Student: How does an antibody grip a largely helical surface where acidic and basic side chains crowd around a few hydrophobic ones? Covering a charge costs hydration, and something has to repay that. Our target is large ribosomal subunit protein uL29 from Parabacteroides distasonis, and the binder is an antibody Fv.

Target sequence: MKIAEIRELSTKELLERVDAEVAAYDQKKINHSISPMDNPSQIKQQRRLIARMKTELRQRELNNK

Starting design: VH: EVQLVQSGAEVKKPGASVKVSCKASGYTLSSYIMHWVRQAPGQGLEWIGYIFQRIDFITYRRKFQGRVTMTADTSTSTVYMELSSLRSEDTAVYYCAREYTRGFSLFGLDYWGQGTLVTVSS VL: DVQVTQSPSSLSASVGDRVTITCRSSQSLLVHSGKNKLSWYLHKPGKAPQLLIYEASTRLSGVPDRFSGSGSGTDFTLTISSLQPEDFATYYCQQGIAMSRTFGQGTKVEIK

This is the structural model for those sequences.
């Protein structure tokens, strides 16, 4: 998901998307520790996506949006 | 089934701090947003902010920024709101309230705590 | 911040009357899914607020069908089709589209 796509989400939609991505991330971490079904770089990529979305949320908070 | 039980009433002097607790039962605390809302005497409802534990995200209304701190303890299913540098206009009933976040429905604030009266008297 | 303003600030009505309360938002509350992020609450002294209506027009389970919500975008209405004695309360709208979840100033409904 690119920065431009993140910026087009409303704040409520962004919160919902971050929640969904965090849930998926947590499940991938559990699955990887039990069985190496996922590529570890996918876990890192998803963590980076979550961080990017949280940065956008913080920026909106600072701009009172 | 779902319950939000808040700590008891507090009387504080100006300049002090107050920490109100909200214990959640009947659901997983970290999976929902917890809001804090207050009502001063003769005033309407005023939104303070929220904490979303699962994504480690907290936000406050601008007028409270720097004076309010929200924390959560998932082991005790409890959210806390601390308000510092109290003034007489902070006298109010403080409520915790839950919001859905799972992307299939936005119910607003569907369950509320019973309220905690904080009195700031000079 | 998104501001929401209610009208009237207070009203007096008799049991059985139709009551209409309006909420006007400084920005559209309509999201891409076609939902309006506006909620209505009832608040009685000494009790916690109660959610009545969410997404502008959806009644919460257990709310009597005399309560209805309507409107889209910036203009919204709560209607009580036949006012009952237990409906004496202050009513609030709240926007749920922005980071801040601001409330309207409230409408006090007094029953004679």
């Amino acid at each position: 998901m690119k920065i431009a796509e993140i910026r087009e989400l409303s704040t409520k939609e962004l919160l919902e998307r971050v929640d969904a991505e965090v849930a998926a991330y947590d499940q991938k971490k559990i699955n990887h520790s039990i069985s190496p079904m996922d590529n570890p770089s996918q876990i890192k990529q998803q963590r980076r996506l979550i961080a990017r979305m949280k940065t956008e949320l913080r920026q909106r908070e600072l701009n009172n949006k | 089934e779902v319950q939000l039980v808040q700590s008891g009433a507090e009387v504080k002097k100006p300049g002090a701090s107050v920490k109100v607790s909200c214990k959640a039962s009947g659901y997983t605390l970290s999976s929902y947003i917890m809001h804090w809302v207050r009502q001063a005497p003769g005033q309407g409802l005023e939104w303070i902010g929220y904490i979303f534990q699962r994504i480690d995200f907290i936000t406050y209304r601008r007028k409270f920024q720097g004076r309010v701190t929200m924390t959560a303890d998932t082991s005790t299913s409890t959210v806390y709101m601390e308000l510092s540098s109290l003034r007489s206009e902070d006298t109010a009933v403080y409520y915790c309230a839950r919001e859905y976040t799972r992307g299939f429905s936005l119910f607003g604030l569907d369950y509320w705590g019973q309220g905690t009266l904080v009195t700031v008297s000079s | 911040d998104v501001q929401v303003t209610q009208s009237p600030s207070s009203l007096s009505a008799s049991v059985g009357d139709r009551v209409t309360i309006t909420c006007r938002s400084s920005q559209s509350l309509l999201v891409h899914s076609g939902k309006n992020k506006l909620s209505w609450y009832l608040h009685k002294p000494g009790k916690a607020p109660q959610l009545l209506i969410y997404e502008a027009s959806t009644r919460l389970s257990g709310v009597p069908d005399r309560f209805s919500g309507s409107g889209s975008g910036t203009d919204f209405t709560l209607t009580i089709s036949s006012l009952q004695p237990e409906d004496f309360a202050t009513y609030y709208c709240q926007q749920g589209i922005a980071m801040s979840r601001t409330f309207g100033q409230g409408t006090k409904v007094e029953i004679k």

Tutor: Every structure and every shift in binding here comes from computation, with no measurement behind it. HC and LC mark the binder's heavy and light chains, each numbered sequentially. Each trial is compared with the best design so far, which we call the working design.

Student: The first trial is HC I58K, in CDR-H2. What happens?

Tutor: The starting design cannot be placed reliably on the target, so the isoleucine's partners are unknown. The substitution is predicted to be damaging. The variant's placement is uncertain too, leaving no structural explanation.

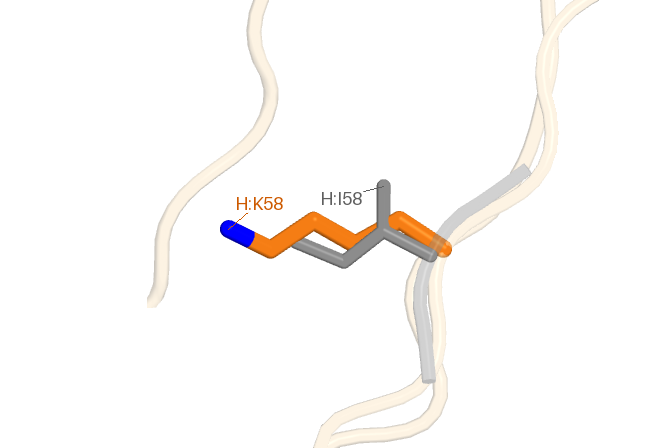
HC I58K is shown with the old binder laid onto the new pose, old side chain gray and new orange; target residues, blue in close-ups, are too distant to appear. In every panel, a dashed line is a polar contact in that particular model; the discussion ignores those that don't recur across predictions.

Student: And HC I58H, at the same position?

Tutor: It is predicted to be tolerated, without gain, so isoleucine stays. The pose remains unresolved. Perhaps a mostly neutral histidine is easier to accommodate than a charged lysine, but that is conjecture.

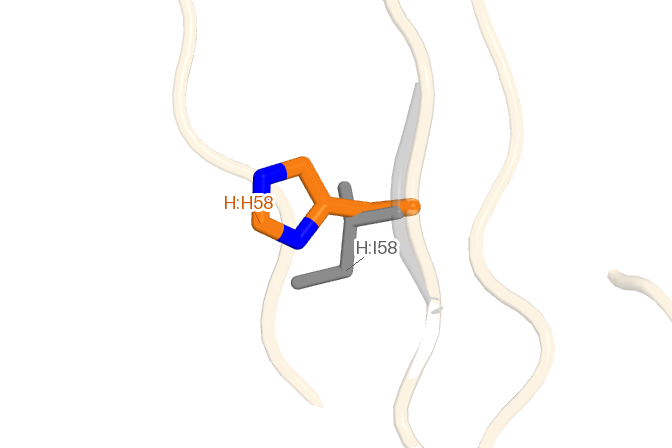
HC I58H is shown, with no target residue near enough to draw.

Student: What about LC H32S, in CDR-L1?

Tutor: This histidine has no assignable contacts either. The serine variant is inferior by the score. It trades a ring for a small hydroxyl group, but without a dependable pose I cannot say what is lost.

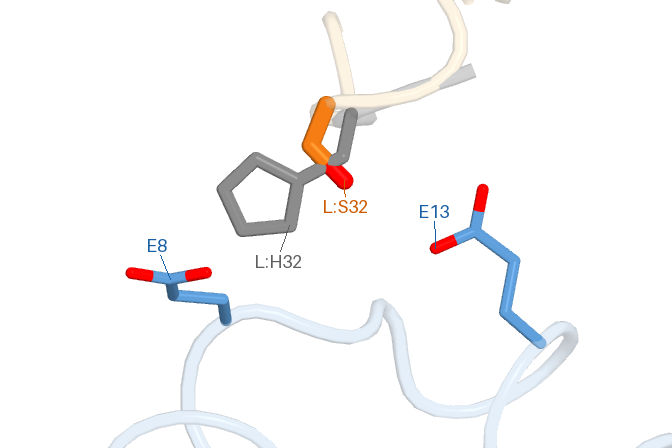
LC H32S appears with target E8 and E13, the old binder overlaid on the new pose.

Student: HC R54N removes a positive charge from CDR-H2. How does it fare?

Tutor: The arginine's partners are unknown at this stage, and the predicted effect is negative. The charge may be useful against the target's acidic residues, though no reliable pose shows that.

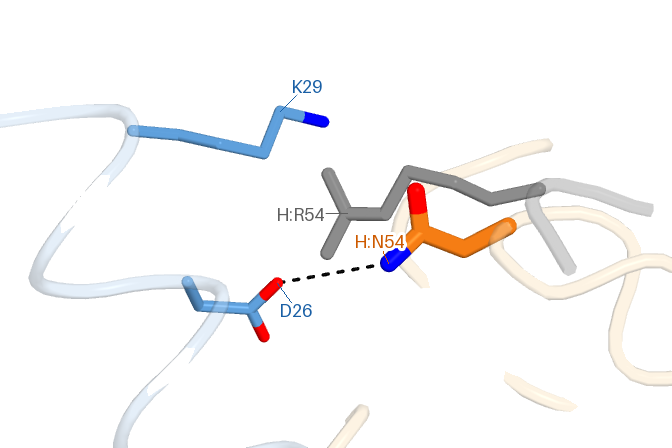
HC R54N appears with target D26 and K29, the old binder overlaid on the new pose.

Student: And HC T59N, exchanging polar residues in that loop?

Tutor: It gives a poorer predicted binder. Neither version has a trustworthy placement, so the cause is open. The start remains the working design.

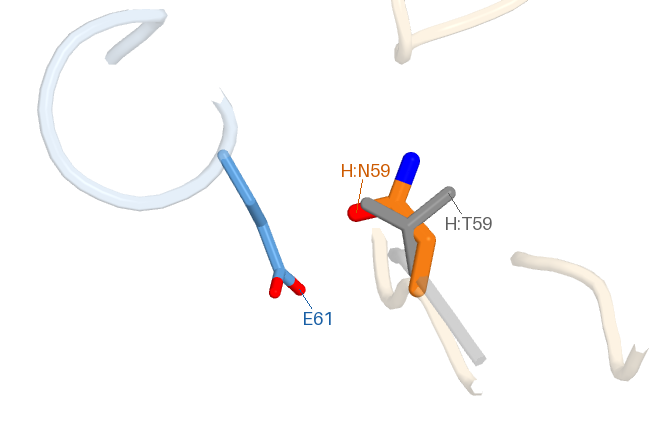
HC T59N is shown with target E61.

Student: What does LC I97N do in CDR-L3?

Tutor: The isoleucine's contacts are undefined. The variant is superior by the score and becomes the working design. A credible pose now emerges, with the asparagine just grazing target S10, T11 and K12. An amide may suit that polar spot, but such faint contacts explain little.

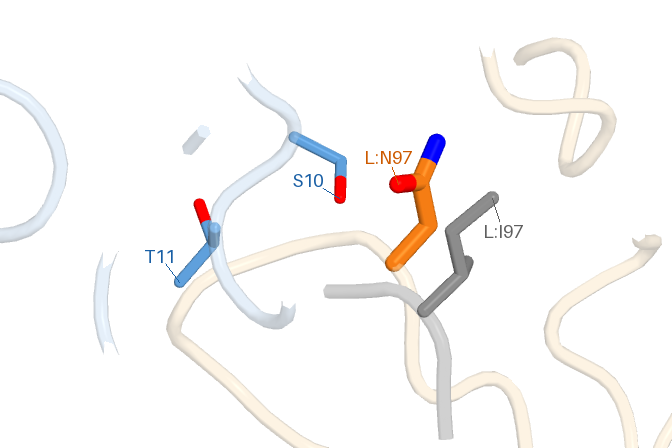
LC I97N is shown with target S10 and T11.

Student: HC E99D keeps the charge in CDR-H3 and shortens the side chain. What follows?

Tutor: The glutamate forms a salt bridge with target K12. Aspartate is predicted to be damaging, and the pose becomes uncertain again. With one methylene fewer, the carboxylate probably cannot reach the lysine as well.

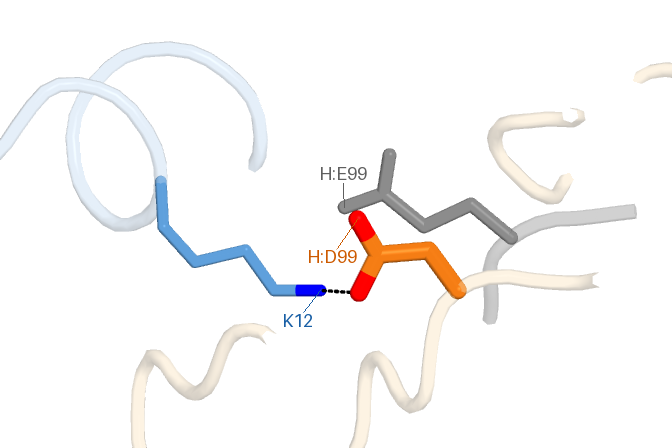
HC E99D is shown with target K12.

Student: How about LC H32K?

Tutor: The histidine now rests against target E8 and hydrogen-bonds to its backbone. The predicted effect is neutral, so histidine stays. Lysine makes a salt bridge with target E8, while contacts shift around HC R54 and R62. One interaction seems to replace another of similar worth.

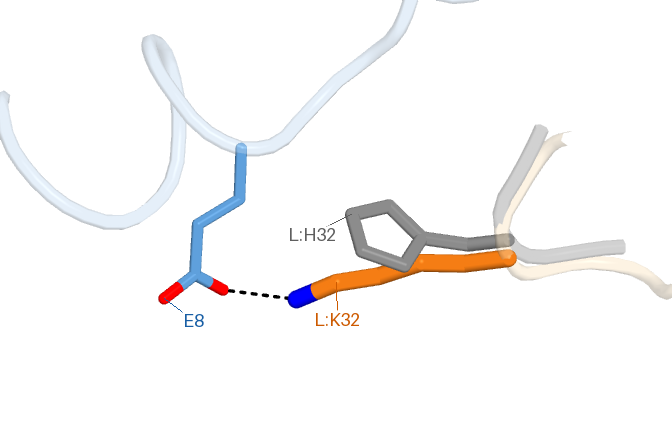
LC H32K is shown with target E8.

Student: What happens with HC T101K, in CDR-H3?

Tutor: The threonine only brushes target K12 and E16. The variant is a far better predicted binder and becomes the working design. Lysine forms a salt bridge with target D19, and HC F104 settles against target D19, A20 and A23. The likely reason is that a long, positive side chain reaches an acid that threonine cannot, helping to seat the loop along the helix.

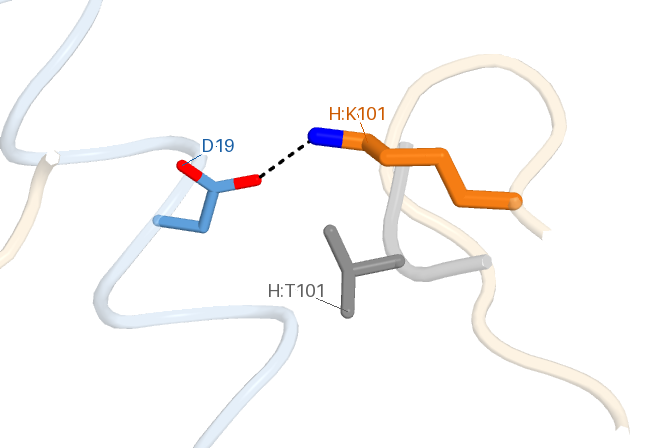
HC T101K appears with target D19, the old binder overlaid on the new pose.

Student: LC V31L adds one carbon in CDR-L1. What is the result?

Tutor: Valine lies against target S10 and E13. The predicted effect is strongly negative. Leucine meets target K12 and E13 instead. Although some heavy-chain contacts appear, HC I33 and F52 lose target L15, and HC I55 loses target D19. The longer side chain may shift the whole Fv away from its hydrophobic footing.

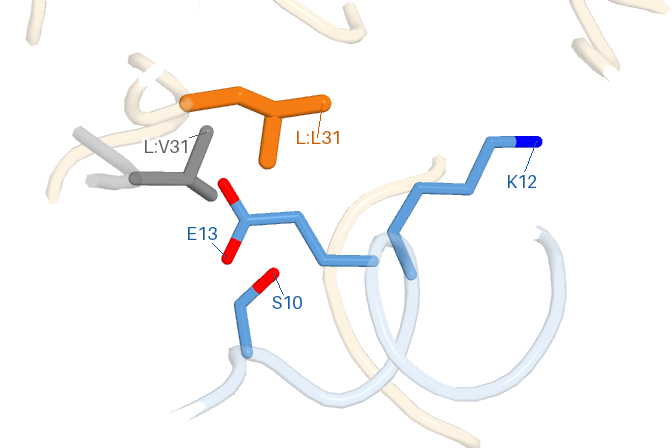
LC V31L is shown with target S10, K12 and E13.

Student: And LC G96Q, which adds a side chain in CDR-L3?

Tutor: Glycine makes only glancing contact with target K12. The two designs are level by the score, so glycine stays. Glutamine hardly engages that lysine either, and heavy-chain contacts are both gained and lost. Apparently the added amide finds no useful partner.

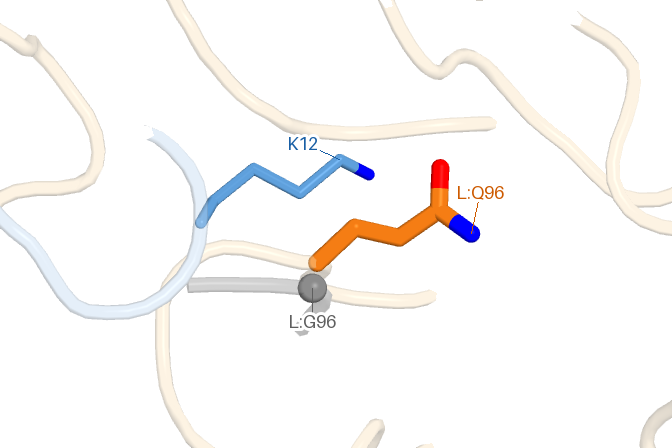
LC G96Q is shown with target K12.

Student: What about LC V31T?

Tutor: Again we start from valine against target S10 and E13. Threonine is predicted to be tolerated, but is not carried forward. It touches target E13 and hydrogen-bonds to it, while the LC S33 backbone loses its bond to that residue. Threonine shares valine's compact, beta-branched shape, which suggests that shape matters more here than hydrophobicity.

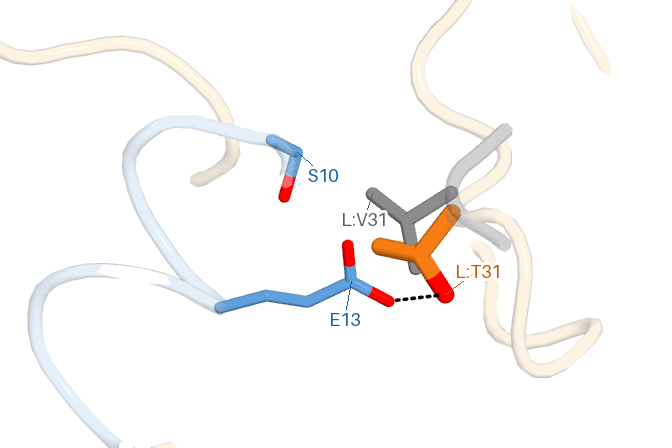
LC V31T is shown with target S10 and E13.

Student: How does LC M99V, in CDR-L3, compare?

Tutor: Methionine contacts target T11, L57 and E61, and its backbone hydrogen-bonds to that of target K65. Predicted binding is about unchanged, so methionine stays. Valine exchanges target L57 for R60 and keeps the rest, so methionine's length seems dispensable.

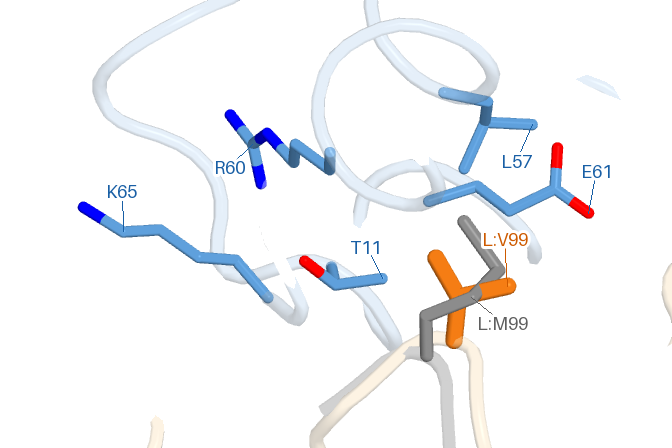
LC M99V is shown with target T11, L57, R60, E61 and K65.

Student: What does LC N97Y do?

Tutor: In the working design, asparagine hydrogen-bonds to target S10 and shares a backbone hydrogen bond with target K12. Tyrosine is inferior by the score. It keeps the backbone bond but only leans on target S10. LC V31 also loses target S10, and LC S33 its backbone bond to target E13. The ring may be too bulky for this corner.

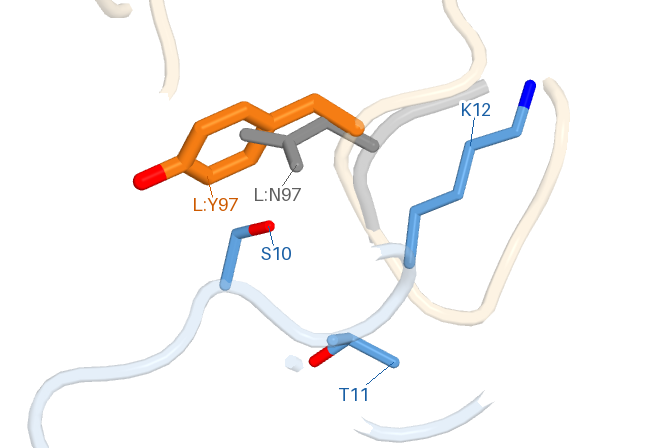
LC N97Y is shown with target S10, T11 and K12.

Student: And LC M99I?

Tutor: It replaces the same methionine, beside target T11, L57 and E61. The predicted effect is negligible, and the working design stands. Isoleucine touches target T11, R60 and E61 but lacks the backbone bond to target K65. Packing on target L15 thins while HC R62 and L106 gain contacts, which may compensate.

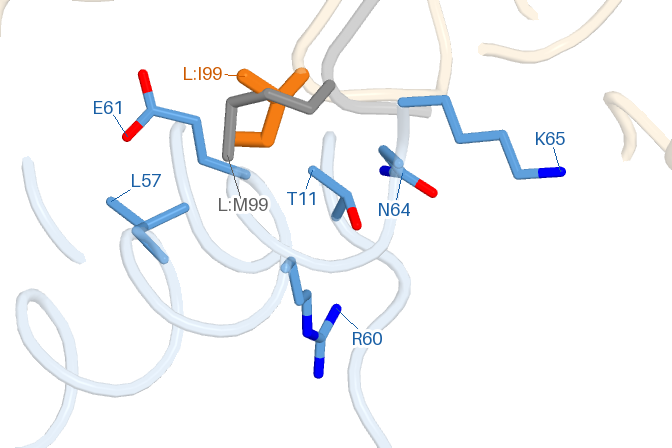
LC M99I is shown with target T11, L57, R60, E61, N64 and K65.

Student: LC M99R puts a charge there. What then?

Tutor: Against methionine and those same contacts, arginine is predicted to be tolerated, with no advantage to carry forward. It lies along target T11 and E61, hydrogen-bonding to target N64 and the K65 backbone. Such different residues faring alike suggests a permissive position.

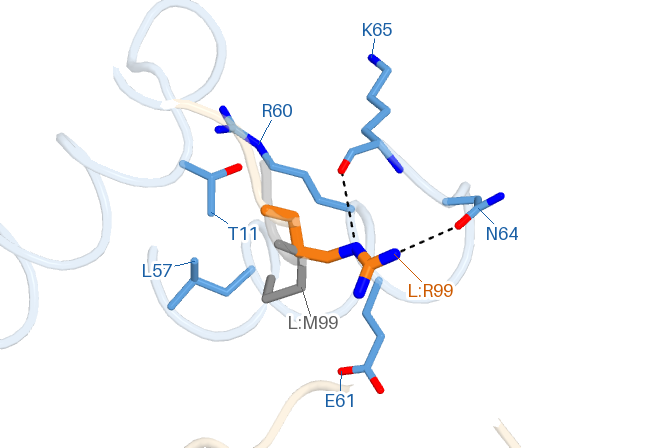
LC M99R is shown with target T11, L57, R60, E61, N64 and K65.

Student: LC N97I restores the starting residue. How does that go?

Tutor: Asparagine has its hydrogen bond to target S10 and its backbone bond with target K12. Isoleucine is predicted to be slightly advantageous and enters the working design. It rests on target S10 and keeps the backbone bond. Target K12 gains packing from HC L106 and a bond from the LC G96 backbone, losing one from the HC F107 backbone.

The earlier preference is reversed, perhaps because HC K101 now helps set the pose. The CDR-L1 contacts lost with tyrosine are lost here too, so they alone cannot explain tyrosine's result.

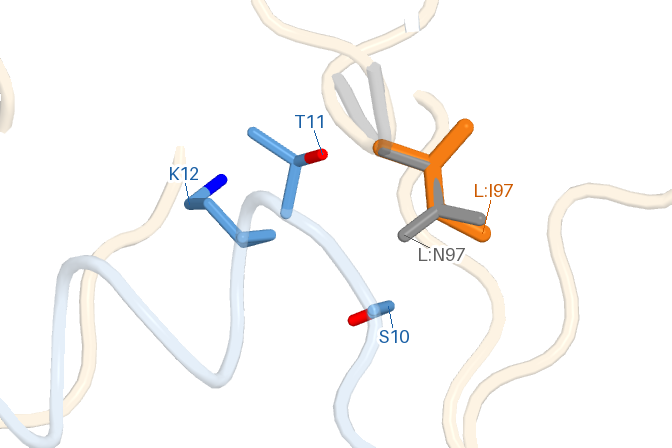
LC N97I is shown with target S10, T11 and K12.

Student: What does LC V31L do in this background?

Tutor: Valine now contacts only target E13. The leucine variant is a poorer predicted binder, so valine stays. Leucine still touches target E13, but LC H32 loses its backbone bond to that residue, and HC F52 loses target L15. Both leucine trials disturb packing on target L15, which supports the idea that a poor fit here spreads across the interface.

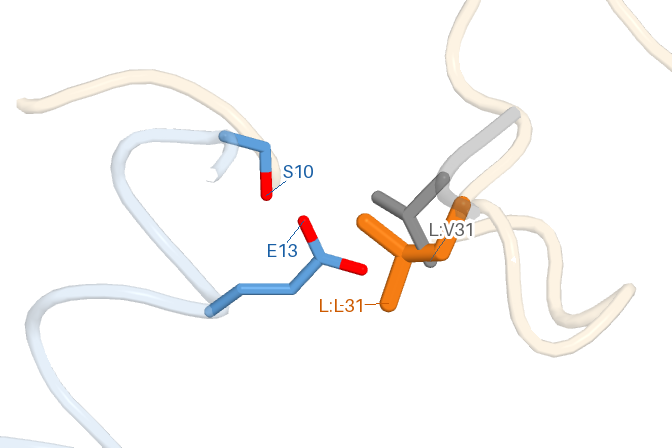
LC V31L is shown with target S10 and E13.

Student: Which design is best overall?

Tutor: The one left by LC N97I. Because the two substitutions kept at LC position 97 cancel, it differs from the start only by HC T101K. It is a far better predicted binder than the start, with a confidently modelled interface.

Final design: VH: EVQLVQSGAEVKKPGASVKVSCKASGYTLSSYIMHWVRQAPGQGLEWIGYIFQRIDFITYRRKFQGRVTMTADTSTSTVYMELSSLRSEDTAVYYCAREYKRGFSLFGLDYWGQGTLVTVSS VL: DVQVTQSPSSLSASVGDRVTITCRSSQSLLVHSGKNKLSWYLHKPGKAPQLLIYEASTRLSGVPDRFSGSGSGTDFTLTISSLQPEDFATYYCQQGIAMSRTFGQGTKVEIK

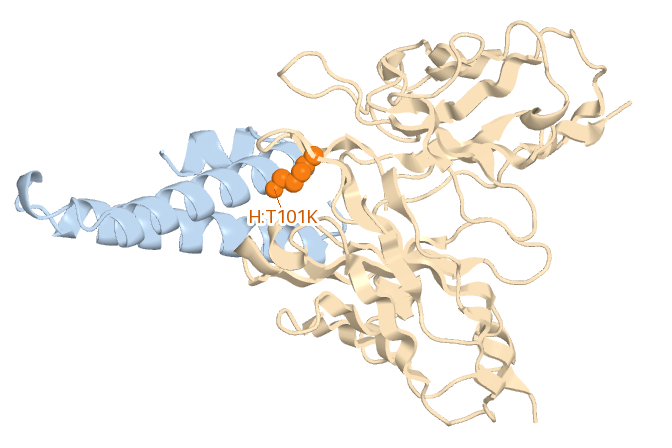
The whole final complex is shown with the target pale blue, the binder pale orange and the side chain changed by HC T101K as orange spheres.

Student: So what does this target want from a binder?

Tutor: The predictions favor complementary charges with enough reach. HC K101 and R54 pair with target D19, HC E99 with target K12, and LC K37 with target E16. The trials support lysine at HC 101 most strongly, and also favor glutamate over aspartate at HC 99 and arginine over asparagine at HC 54.

Around those pairs, the model places hydrophobic side chains against the helices: HC I33, F52 and L106 on target L15, HC I55 on target V18 and V22, HC F104 on target A20 and A23, and HC F57 on target L57 and R58. No trial varies these, so their importance is inferred from the pose. HC T59, preferred to asparagine, hydrogen-bonds to target E61.

In the light chain, the predictions favor a small beta-branched residue at LC 31 and, narrowly, isoleucine over asparagine at LC 97 once HC K101 is present. LC 99 accepts varied side chains, LC 96 accepts glutamine, and LC 32 takes histidine or lysine. They argue against leucine at LC 31, serine at LC 32, tyrosine at LC 97, lysine at HC 58, and shortening or neutralizing the heavy-chain charges that reach target K12 and D19.